Target, transcription elongation factor GreA from the Terrabacteria group: MNGKHQLTQAGFDKHKRELEKLKTIDRPRNIEALKEARAQGDLSENADYDAARDEQARIENRIKELENILKTAIIIDGNTKSNLGKTLYIEFEDPRQQSRSGEYKLVGSLEADPLKRKISNESPLGKALLNAKAGERVLVKTQSSQFYVVVKSIE

Starting design, a 64-residue minibinder: SSYELEEELKRRLYEIVKRAMKEEGIKISDLSVAKIRKIVGPEGYDYVSDEILEDILFLIVVMP

Predicted starting complex, target first:
Amino acid sequence: MNGKHQLTQAGFDKHKRELEKLKTIDRPRNIEALKEARAQGDLSENADYDAARDEQARIENRIKELENILKTAIIIDGNTKSNLGKTLYIEFEDPRQQSRSGEYKLVGSLEADPLKRKISNESPLGKALLNAKAGERVLVKTQSSQFYVVVKSIE
Amino acid sequence: SSYELEEELKRRLYEIVKRAMKEEGIKISDLSVAKIRKIVGPEGYDYVSDEILEDILFLIVVMP
């Protein structure tokens, strides 16, 4: 299934660094601890050896887990891609506003032309739509009022 | 066509109101159809319907 282990790039890099530390620092250190414990003689009543074996199991299991996570991970954008530059079909819930339902293009403030339904990402409507998803009911807040629109589609 | 004339009218009214707001320090929160009518009337636009002025208000408040 798509998205079983979804990680940001930063999260992927963090897990990769942990795996490298386990393989290059923790595992070799644990191997030395096992060797030192064995050098103390009989292993049947050696608490240091038992502790090192338990640590070995933790290290090896974590390595296997991280290898699987990194192998199957899907890297997602840590920033939600905005609707800037997209055309949204919106529907106003208030029947008195139905003539305003339709397509709006979300643009930067320098490209805005409200009469042509090119709305600034800084306007109340533009801010509400910037990260909206298709099918979402979205609250638009102005300085003096608020109202809902429904995003019907996004190109 | 009537669409072109209405679009030209709305653009003219939009610019008149925006200019008046800057020159007179009118805040968006104080804007209303009645206020817009007082702004555009002296410019010769007393004949304009409330529906068109509501569209101008929407353009300025919701989509500035």
């Amino acid at each position: 299934m798509n998205g079983k282990h979804q990680l940001t790039q930063a999260g992927f890099d963090k897990h990769k660094r942990e795996l490298e530390k386990l393989k290059t620092i923790d595992r070799p250190r644990n191997i030395e601890a096992l060797k030192e414990a064995r050098a103390q003689g009989d292993l049947s009543e050696n608490a240091d050896y038992d502790a090192a074996r338990d640590e070995q199991a933790r290290i090896e299991n974590r390595i296997k887990e991280l290898e699987n996570i990194l192998k199957t991970a899907i890297i997602i954008d840590g920033n939600t891609k905005s609707n800037l530059g997209k055309t949204l079909y919106i529907e106003f819930e208030d029947p008195r506003q139905q003539s305003r339902s339709g397509e709006y293009k979300l643009v930067g403030s320098l490209e805005a032309d409200p009469l042509k339904r090119k709305i600034s990402n800084e306007s109340p409507l533009g801010k509400a739509l910037l990260n909206a998803k298709a099918g979402e009911r979205v609250l638009v807040k102005t300085q003096s009022s608020q109202f809902y629109v429904v995003v019907k589609s996004i190109e | 066509s009537s669409y072109e004339l209405e679009e030209e009218l709305k653009r003219r009214l939009y610019e008149i109101v925006k200019r008046a707001m800057k020159e007179e320090g009118i805040k968006i929160s104080d804007l209303s159809v009645a206020k817009i009518r007082k702004i555009v009337g002296p410019e010769g636009y007393d004949y304009v319907s409330d529906e068109i002025l509501e569209d101008i208000l929407f353009l300025i408040v919701v989509m500035p």

The site on GreA combined a nonpolar surface (F92, Y104, P114, L115, I119, P124, L125 and F147) with charged and polar residues, including R100, D113, K116, S123, T142 and Q143. The binder met it mainly through helix 3, with further contacts from helix 1, the loop around I28 and the C-terminal residue.

No experiments were used here, so every structure and binding effect is a computed prediction. Each trial made one or two swaps in the template, meaning the best design so far, and was judged against it.

## Trial 1: K10R

The binder's K10, in helix 1, rested against the target's L115. The K10R mutant was predicted to be affinity-neutral. Arginine only grazed L115, and exchanging one long, positive side chain for another probably changed little. The template stayed as it was.

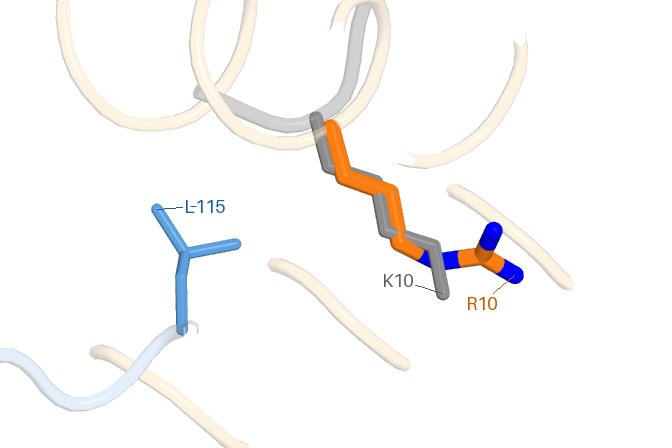
K10R beside the target's L115, with the old side chain in gray, the new one in orange and target residues in blue. The close-ups each come from a single predicted structure, whose polar contacts are dashed; the text goes by what most predictions agree on, which may be fewer bonds.

## Trial 2: F58L

In helix 3, F58 lay against the target's F92 and R100. Introduced into the template, F58L produced a large loss in predicted binding and was dropped. The variant could not be placed reliably on GreA. Leucine is hydrophobic but has no flat ring, which suggested that this spot needed the size or shape of phenylalanine.

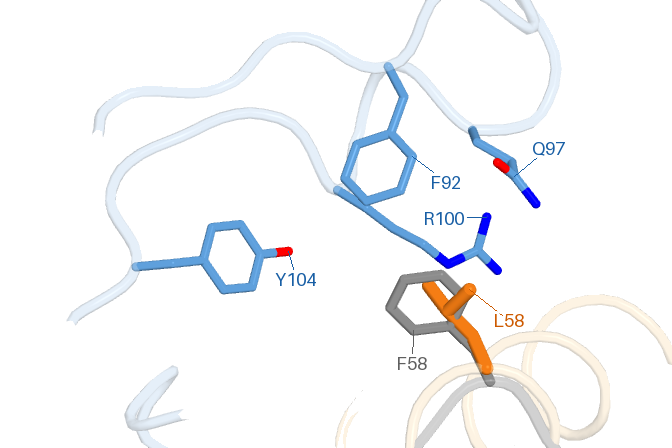
F58L near the target's F92, Q97, R100 and Y104.

## Trial 3: S29D and L59Q

The binder's loop residue S29 brushed the target's Q143, while L59 in helix 3 leaned on the target's P114 and L115. Computationally, the binder carrying S29D and L59Q bound far less favorably than the template, and it was discarded.

D29 settled against Q143 and Q59 kept leucine's neighbors, but the salt bridge from the binder's E7 to the target's K116 disappeared. A polar amide on a nonpolar patch may have been costly, although the new negative charge could also have contributed.

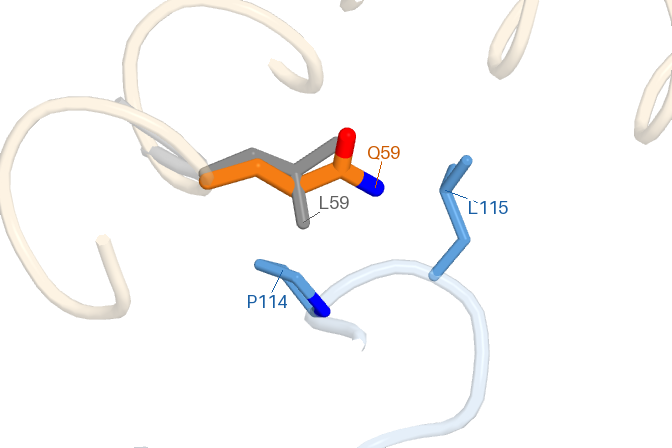
L59Q beside the target's P114 and L115.

## Trial 4: F58S and V61E

These swaps replaced F58, which touched the target's F92 and R100, and V61, which met the target's T142 one helical turn later. The double mutant was predicted to be strongly affinity-reducing and was rejected. No dependable bound structure emerged. Losing the ring was a plausible cause, given trial 2, but the effect of glutamate could not be separated from it.

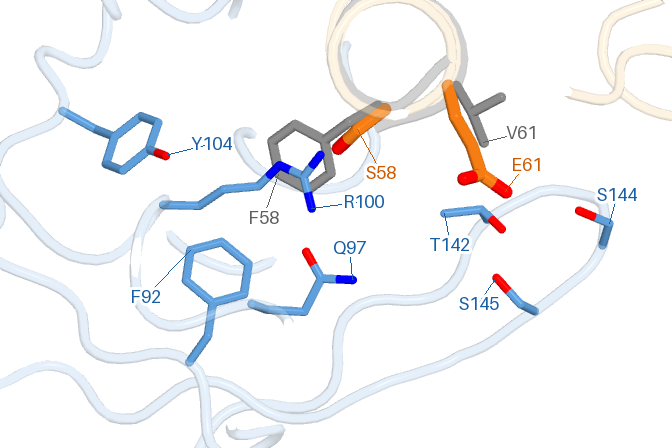
F58S and V61E laid onto the earlier design's pose, near the target's F92, R100, Y104 and T142.

## Trial 5: E7Q and F58D

E7 in helix 1 formed a salt bridge with the target's K116, and F58 sat against its F92 and R100. Together, E7Q and F58D produced a large loss in computed binding, so neither was kept. The binding geometry was again uncertain. Aspartate might in principle pair with R100, but it was probably a poor substitute for a broad nonpolar ring. The share due to E7Q was unknown.

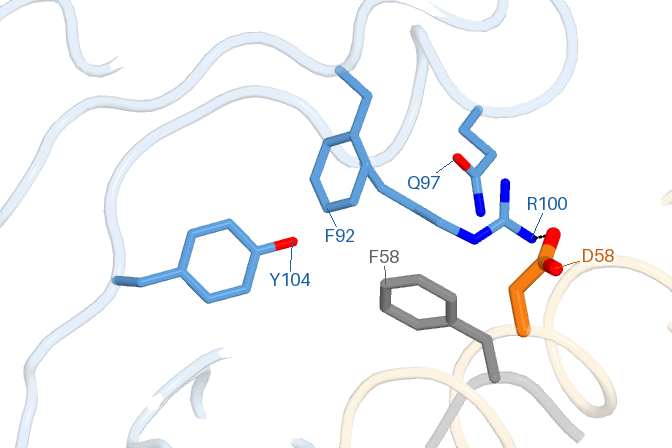
F58D near the target's F92, Q97, R100 and Y104.

## Trial 6: R11W and V61T

R11 in helix 1 made a salt bridge with the target's D113 and touched L115, while lying near the like charge of K116. The binder's V61 contacted the target's T142. In the predictions, the binder carrying R11W and V61T bound less favorably than the template, which was retained.

W11 still touched L115 but could not pair with D113, and the binder's E7 lost its bridge to K116. T61 only skimmed the target's P124 and T142. The missing charge pairs were a likely cost, though this trial isolated neither swap.

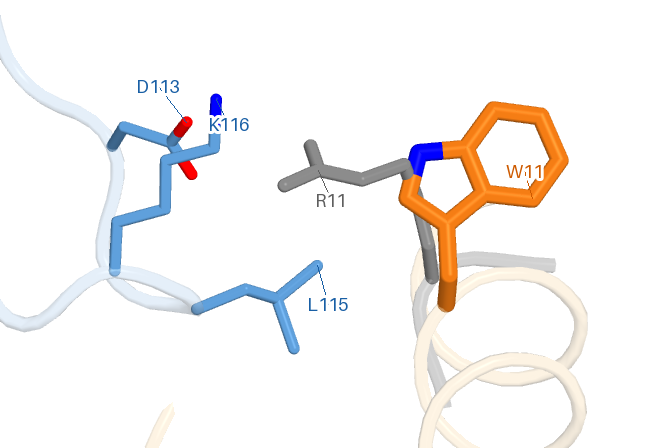
R11W beside the target's D113, L115 and K116.

## Trial 7: P64V

The binder's last residue, P64, rested on the target's S123 and P124. The P64V mutant was predicted to be affinity-enhancing and became the template. V64 lay against the target's P114 instead. Removing proline's backbone constraint may have let the chain end bring a hydrophobic side chain to this nonpolar ring.

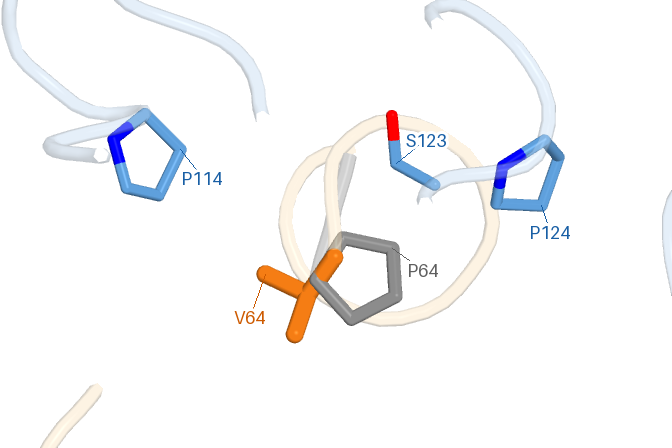
P64V near the target's P114, S123 and P124.

## Trial 8: I28P and M63L

The loop residue I28 touched the target's Q143, and M63, at the end of helix 3, sat among the target's Y104, P114 and I119. Introduced into the template, I28P and M63L produced a gain in predicted binding, and both were carried forward.

P28 stayed against Q143, while L63 kept methionine's partners and also reached the target's L125. The binder's E54 gained a backbone hydrogen bond to the target's R100. Leucine may have fitted the hydrophobic pocket better, and proline may have steadied the loop, but the credit belonged to the pair.

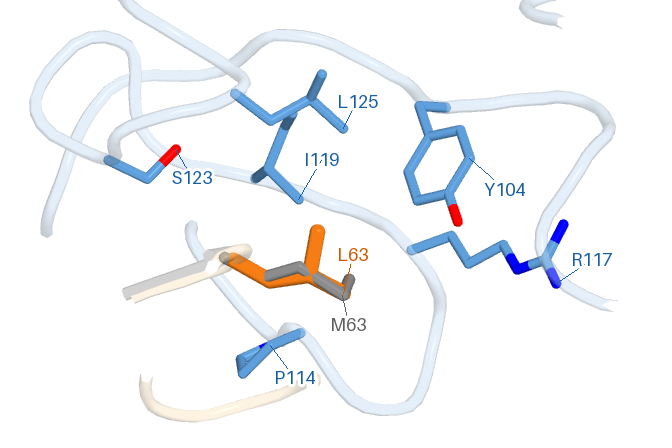
M63L among the target's Y104, P114, I119 and L125.

## Trial 9: Y14F and S29R

In this template, Y14 of helix 1 touched the target's P114, and S29 lay against the target's Q143 and made a backbone hydrogen bond to it. Computationally, the binder carrying Y14F and S29R bound more favorably, and it became the new template.

F14 contacted both P114 and the neighboring L115, while R29 preserved serine's interactions. Shedding the tyrosine hydroxyl plausibly suited that nonpolar patch, although arginine's contribution could not be ruled out.

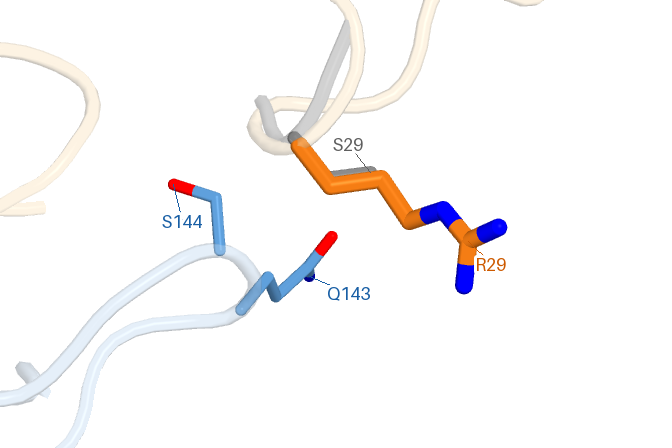
S29R beside the target's Q143 and S144.

## Trial 10: K10R and V64A

By this point K10 only grazed the target's L115, while V64 rested on its P114. The mutant with K10R and V64A was classed as neutral for predicted affinity and was not adopted.

R10 remained marginal, and A64 made light contact with the target's P114, S123 and P124. The binder's F14 lost its contact with P114. The tolerance of alanine hinted that the earlier gain at position 64 owed more to removing proline than to valine's bulk.

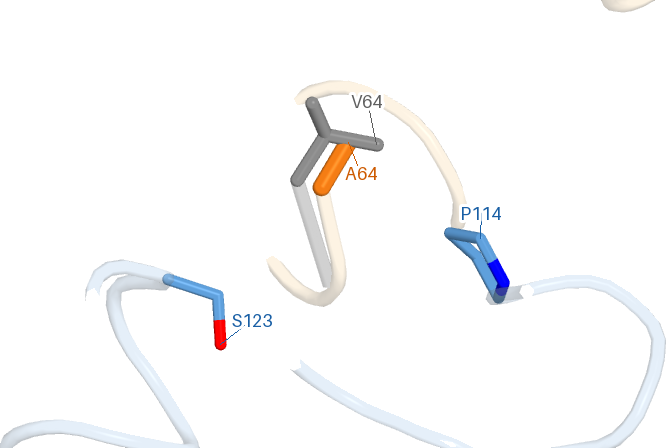
V64A near the target's P114 and S123.

## Trial 11: F58L

F58 still lay against the target's F92 and R100 when this swap recurred in the updated template. F58L produced a large loss in modelled binding and was discarded.

This time the contacts could be read: L58 touched R100 but no longer F92. The binder's K10 moved onto the target's L115, but F14 lost both P114 and L115, and E54 lost its hydrogen bond to R100. The ring therefore seemed to help seat the wider interface.

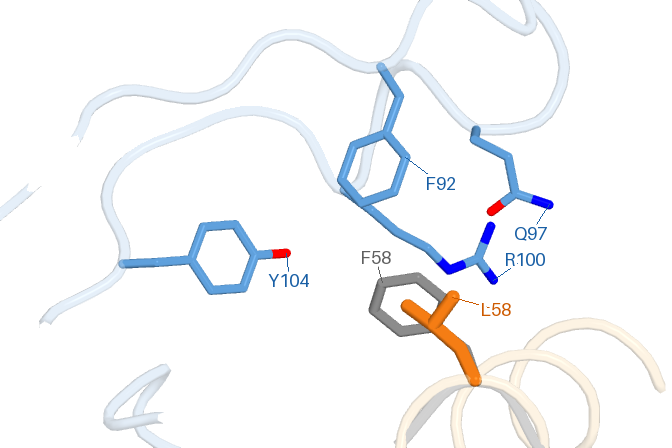
F58L with the target's F92, Q97, R100 and Y104.

## Trial 12: V61T and V64A

V61 contacted the target's T142, and V64 its P114. The binder carrying V61T and V64A was computed to bind comparably to the template, which stayed in place.

Both new side chains made only glancing contact with the target, T61 at P124 and T142, and A64 at P114, S123 and P124. Close contact at these positions appeared dispensable. This also pointed to R11W as the likelier cause of the loss in trial 6, although the templates differed.

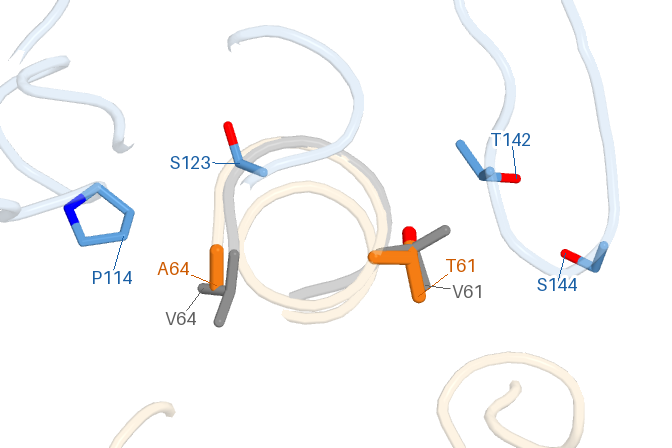
V64A and V61T near the target's P114, S123, T142 and S144.

## Trial 13: V62I and L63I

In helix 3, V62 touched the target's F147 and shared a backbone-to-backbone hydrogen bond with L125. L63 occupied the target pocket formed by Y104, P114, I119 and L125. The mutant with V62I and L63I was predicted to be strongly affinity-reducing and was rejected.

Both isoleucines kept the same partners, so the local contacts did not explain the drop. Elsewhere, the binder's F14 parted from the target's L115, and P28 from Q143. Extra bulk at 62 or altered branching at 63 may have shifted how the binder sat.

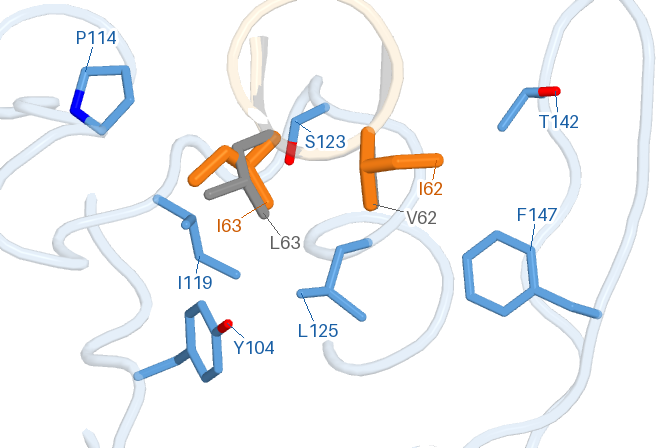
L63I and V62I among the target's Y104, P114, I119, L125 and F147.

## Trial 14: R12A and A20V

Neither R12 nor A20, both in helix 1, made lasting contact with GreA. Introduced into the template, R12A and A20V produced no net change in predicted binding and were not kept. The new residues also stayed clear of the target, which probably explained the lack of effect.

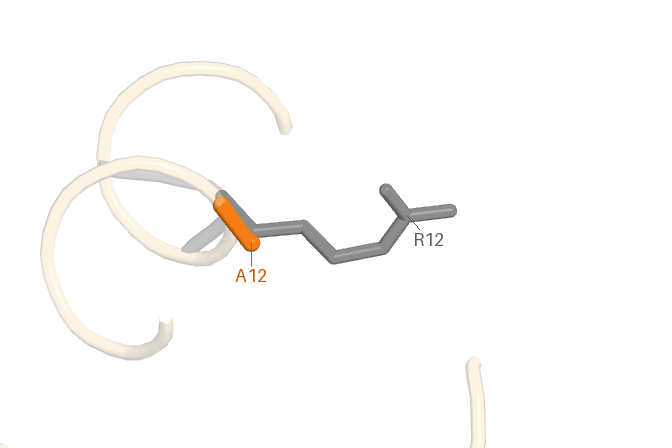
R12A, with no target residue near enough to be drawn.

## Trial 15: L59A

The binder's L59 leaned on the target's P114 and L115. Computationally, the binder carrying L59A bound about as well as the template, and leucine was retained. A59 scarcely reached either residue, so a large side chain seemed unnecessary here. If L59Q contributed to the loss in trial 3, adding polarity was a likelier reason than removing leucine.

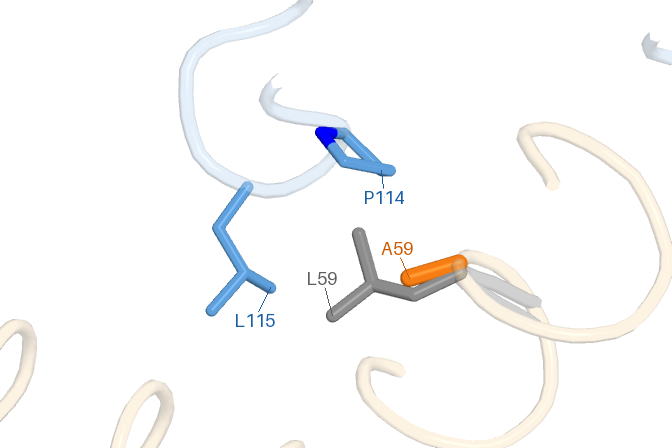
L59A beside the target's P114 and L115.

## Trial 16: P28S and E54A

P28 rested against the target's Q143, and E54 in helix 3 made a backbone hydrogen bond to its R100. The mutant with P28S and E54A was predicted to be affinity-neutral, leaving the template unchanged.

S28 formed a hydrogen bond with Q143, perhaps making up for the lost proline contact, and the binder's K10 drew closer to the target's L115. A54 kept the bond to R100, which apparently did not need the glutamate side chain.

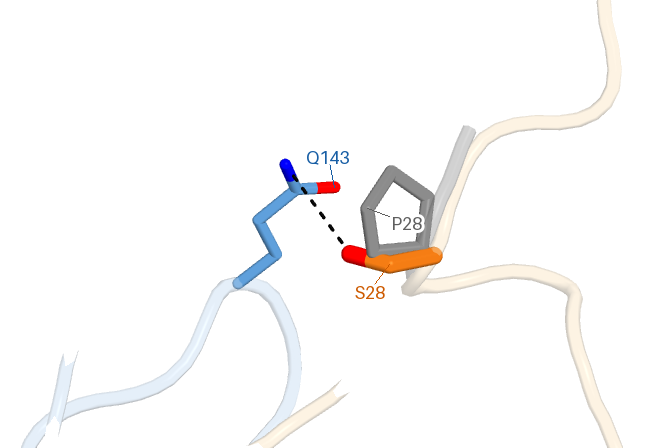
P28S beside the target's Q143.

## Trial 17: K10R

K10, in faint contact with the target's L115, was once more swapped on its own. K10R produced no net change in computed binding and was not carried forward. Arginine was equally peripheral, in line with trials 1 and 10, suggesting that either positive residue served at this edge.

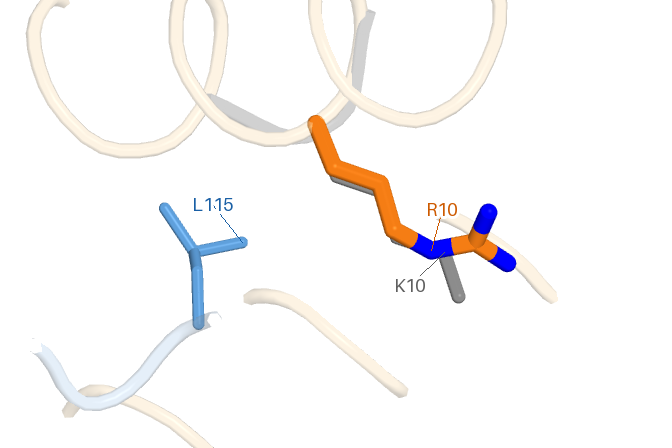
K10R next to the target's L115.

## Trial 18: V62F and L63F

V62 touched the target's F147 and bonded to the backbone of L125, while L63 sat among the target's Y104, P114, I119 and L125. The binder carrying V62F and L63F was predicted to bind far less favorably than the template and was dropped.

Both residues kept those contacts. F62 also reached the target's T142, and F58 its F147. However, P28 left the target's Q143, and the backbone hydrogen bonds from R29 to Q143 and from E54 to R100 were lost. The bulky rings may have gained local contact at the expense of the overall fit.

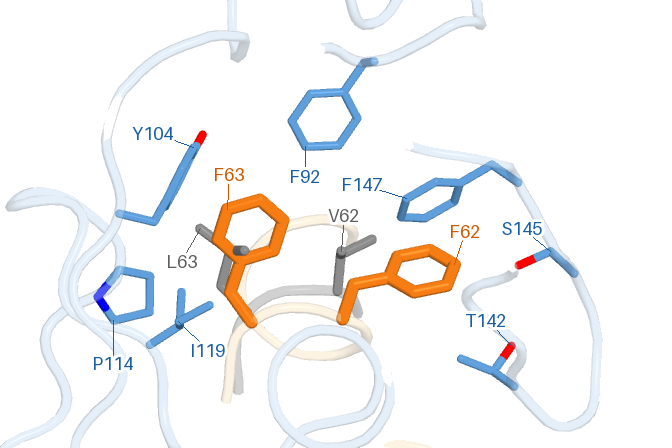
L63F and V62F among the target's Y104, P114, I119, T142 and F147.

## Trial 19: R29E and L63A

R29 lay against the target's Q143 with a backbone hydrogen bond, and L63 filled the hydrophobic pocket. The mutant with R29E and L63A was predicted to be strongly affinity-reducing, so the template stood.

A63 lost the target's Y104 and L125 and only brushed P114, I119, S120 and S123. E29 still touched Q143 but without the hydrogen bond, and P28 lost its contact there. An underfilled pocket was a likely cause, though the charge reversal may have added to it.

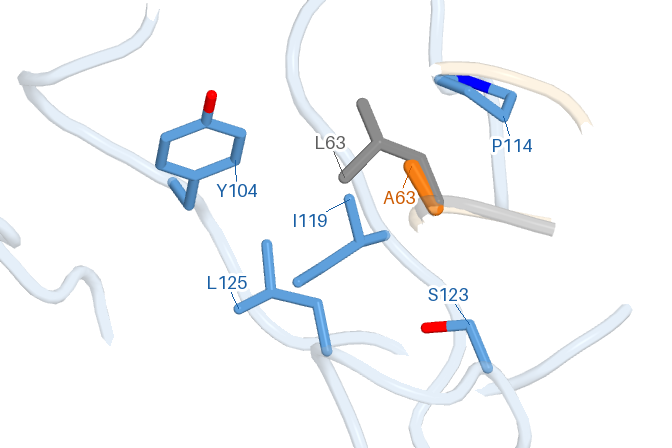
L63A near the target's Y104, P114, I119, S123 and L125.

## The final design

The best design was the template established in trial 9, carrying Y14F, I28P, S29R, M63L and P64V. It was predicted to bind far better than the starting design, and its interface was modelled with confidence.

Final sequence: SSYELEEELKRRLFEIVKRAMKEEGIKPRDLSVAKIRKIVGPEGYDYVSDEILEDILFLIVVLV

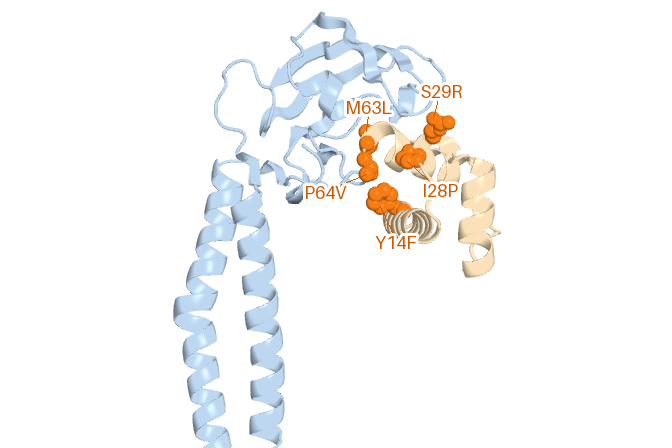
The final complex, with GreA in pale blue, the binder in pale orange and the side chains that differ from the start as orange spheres.

## What this target wanted from a binder

The predictions favored a closely fitting hydrophobic face on helix 3. The clearest requirement was phenylalanine at 58, against the target's F92 and R100. They also favored valine at 62, beside the target's F147 and bonded to the backbone of L125, with leucine at 63 in the pocket of Y104, P114, I119 and L125. Variants with bulkier or differently branched residues at 62 and 63, or alanine at 63, fared far worse, although each involved paired swaps.

Around that core, the favored design paired R11 with the target's D113 and D55 with its R100, though D55 was never varied. It placed the nonpolar ring of F14 on the target's P114 and L115, held loop residues 28 and 29 against Q143, and ended in a small nonpolar residue, with valine preferred to proline and alanine tolerated. Binder positions 10, 12, 20, 28, 54, 59 and 61 each accepted at least one alternative.

The main change to avoid was losing the ring at 58. Tryptophan at 11, an acidic residue at 29 or 61, and glutamine at 7 or 59 also deserved caution, since each appeared only in double swaps that lowered predicted binding.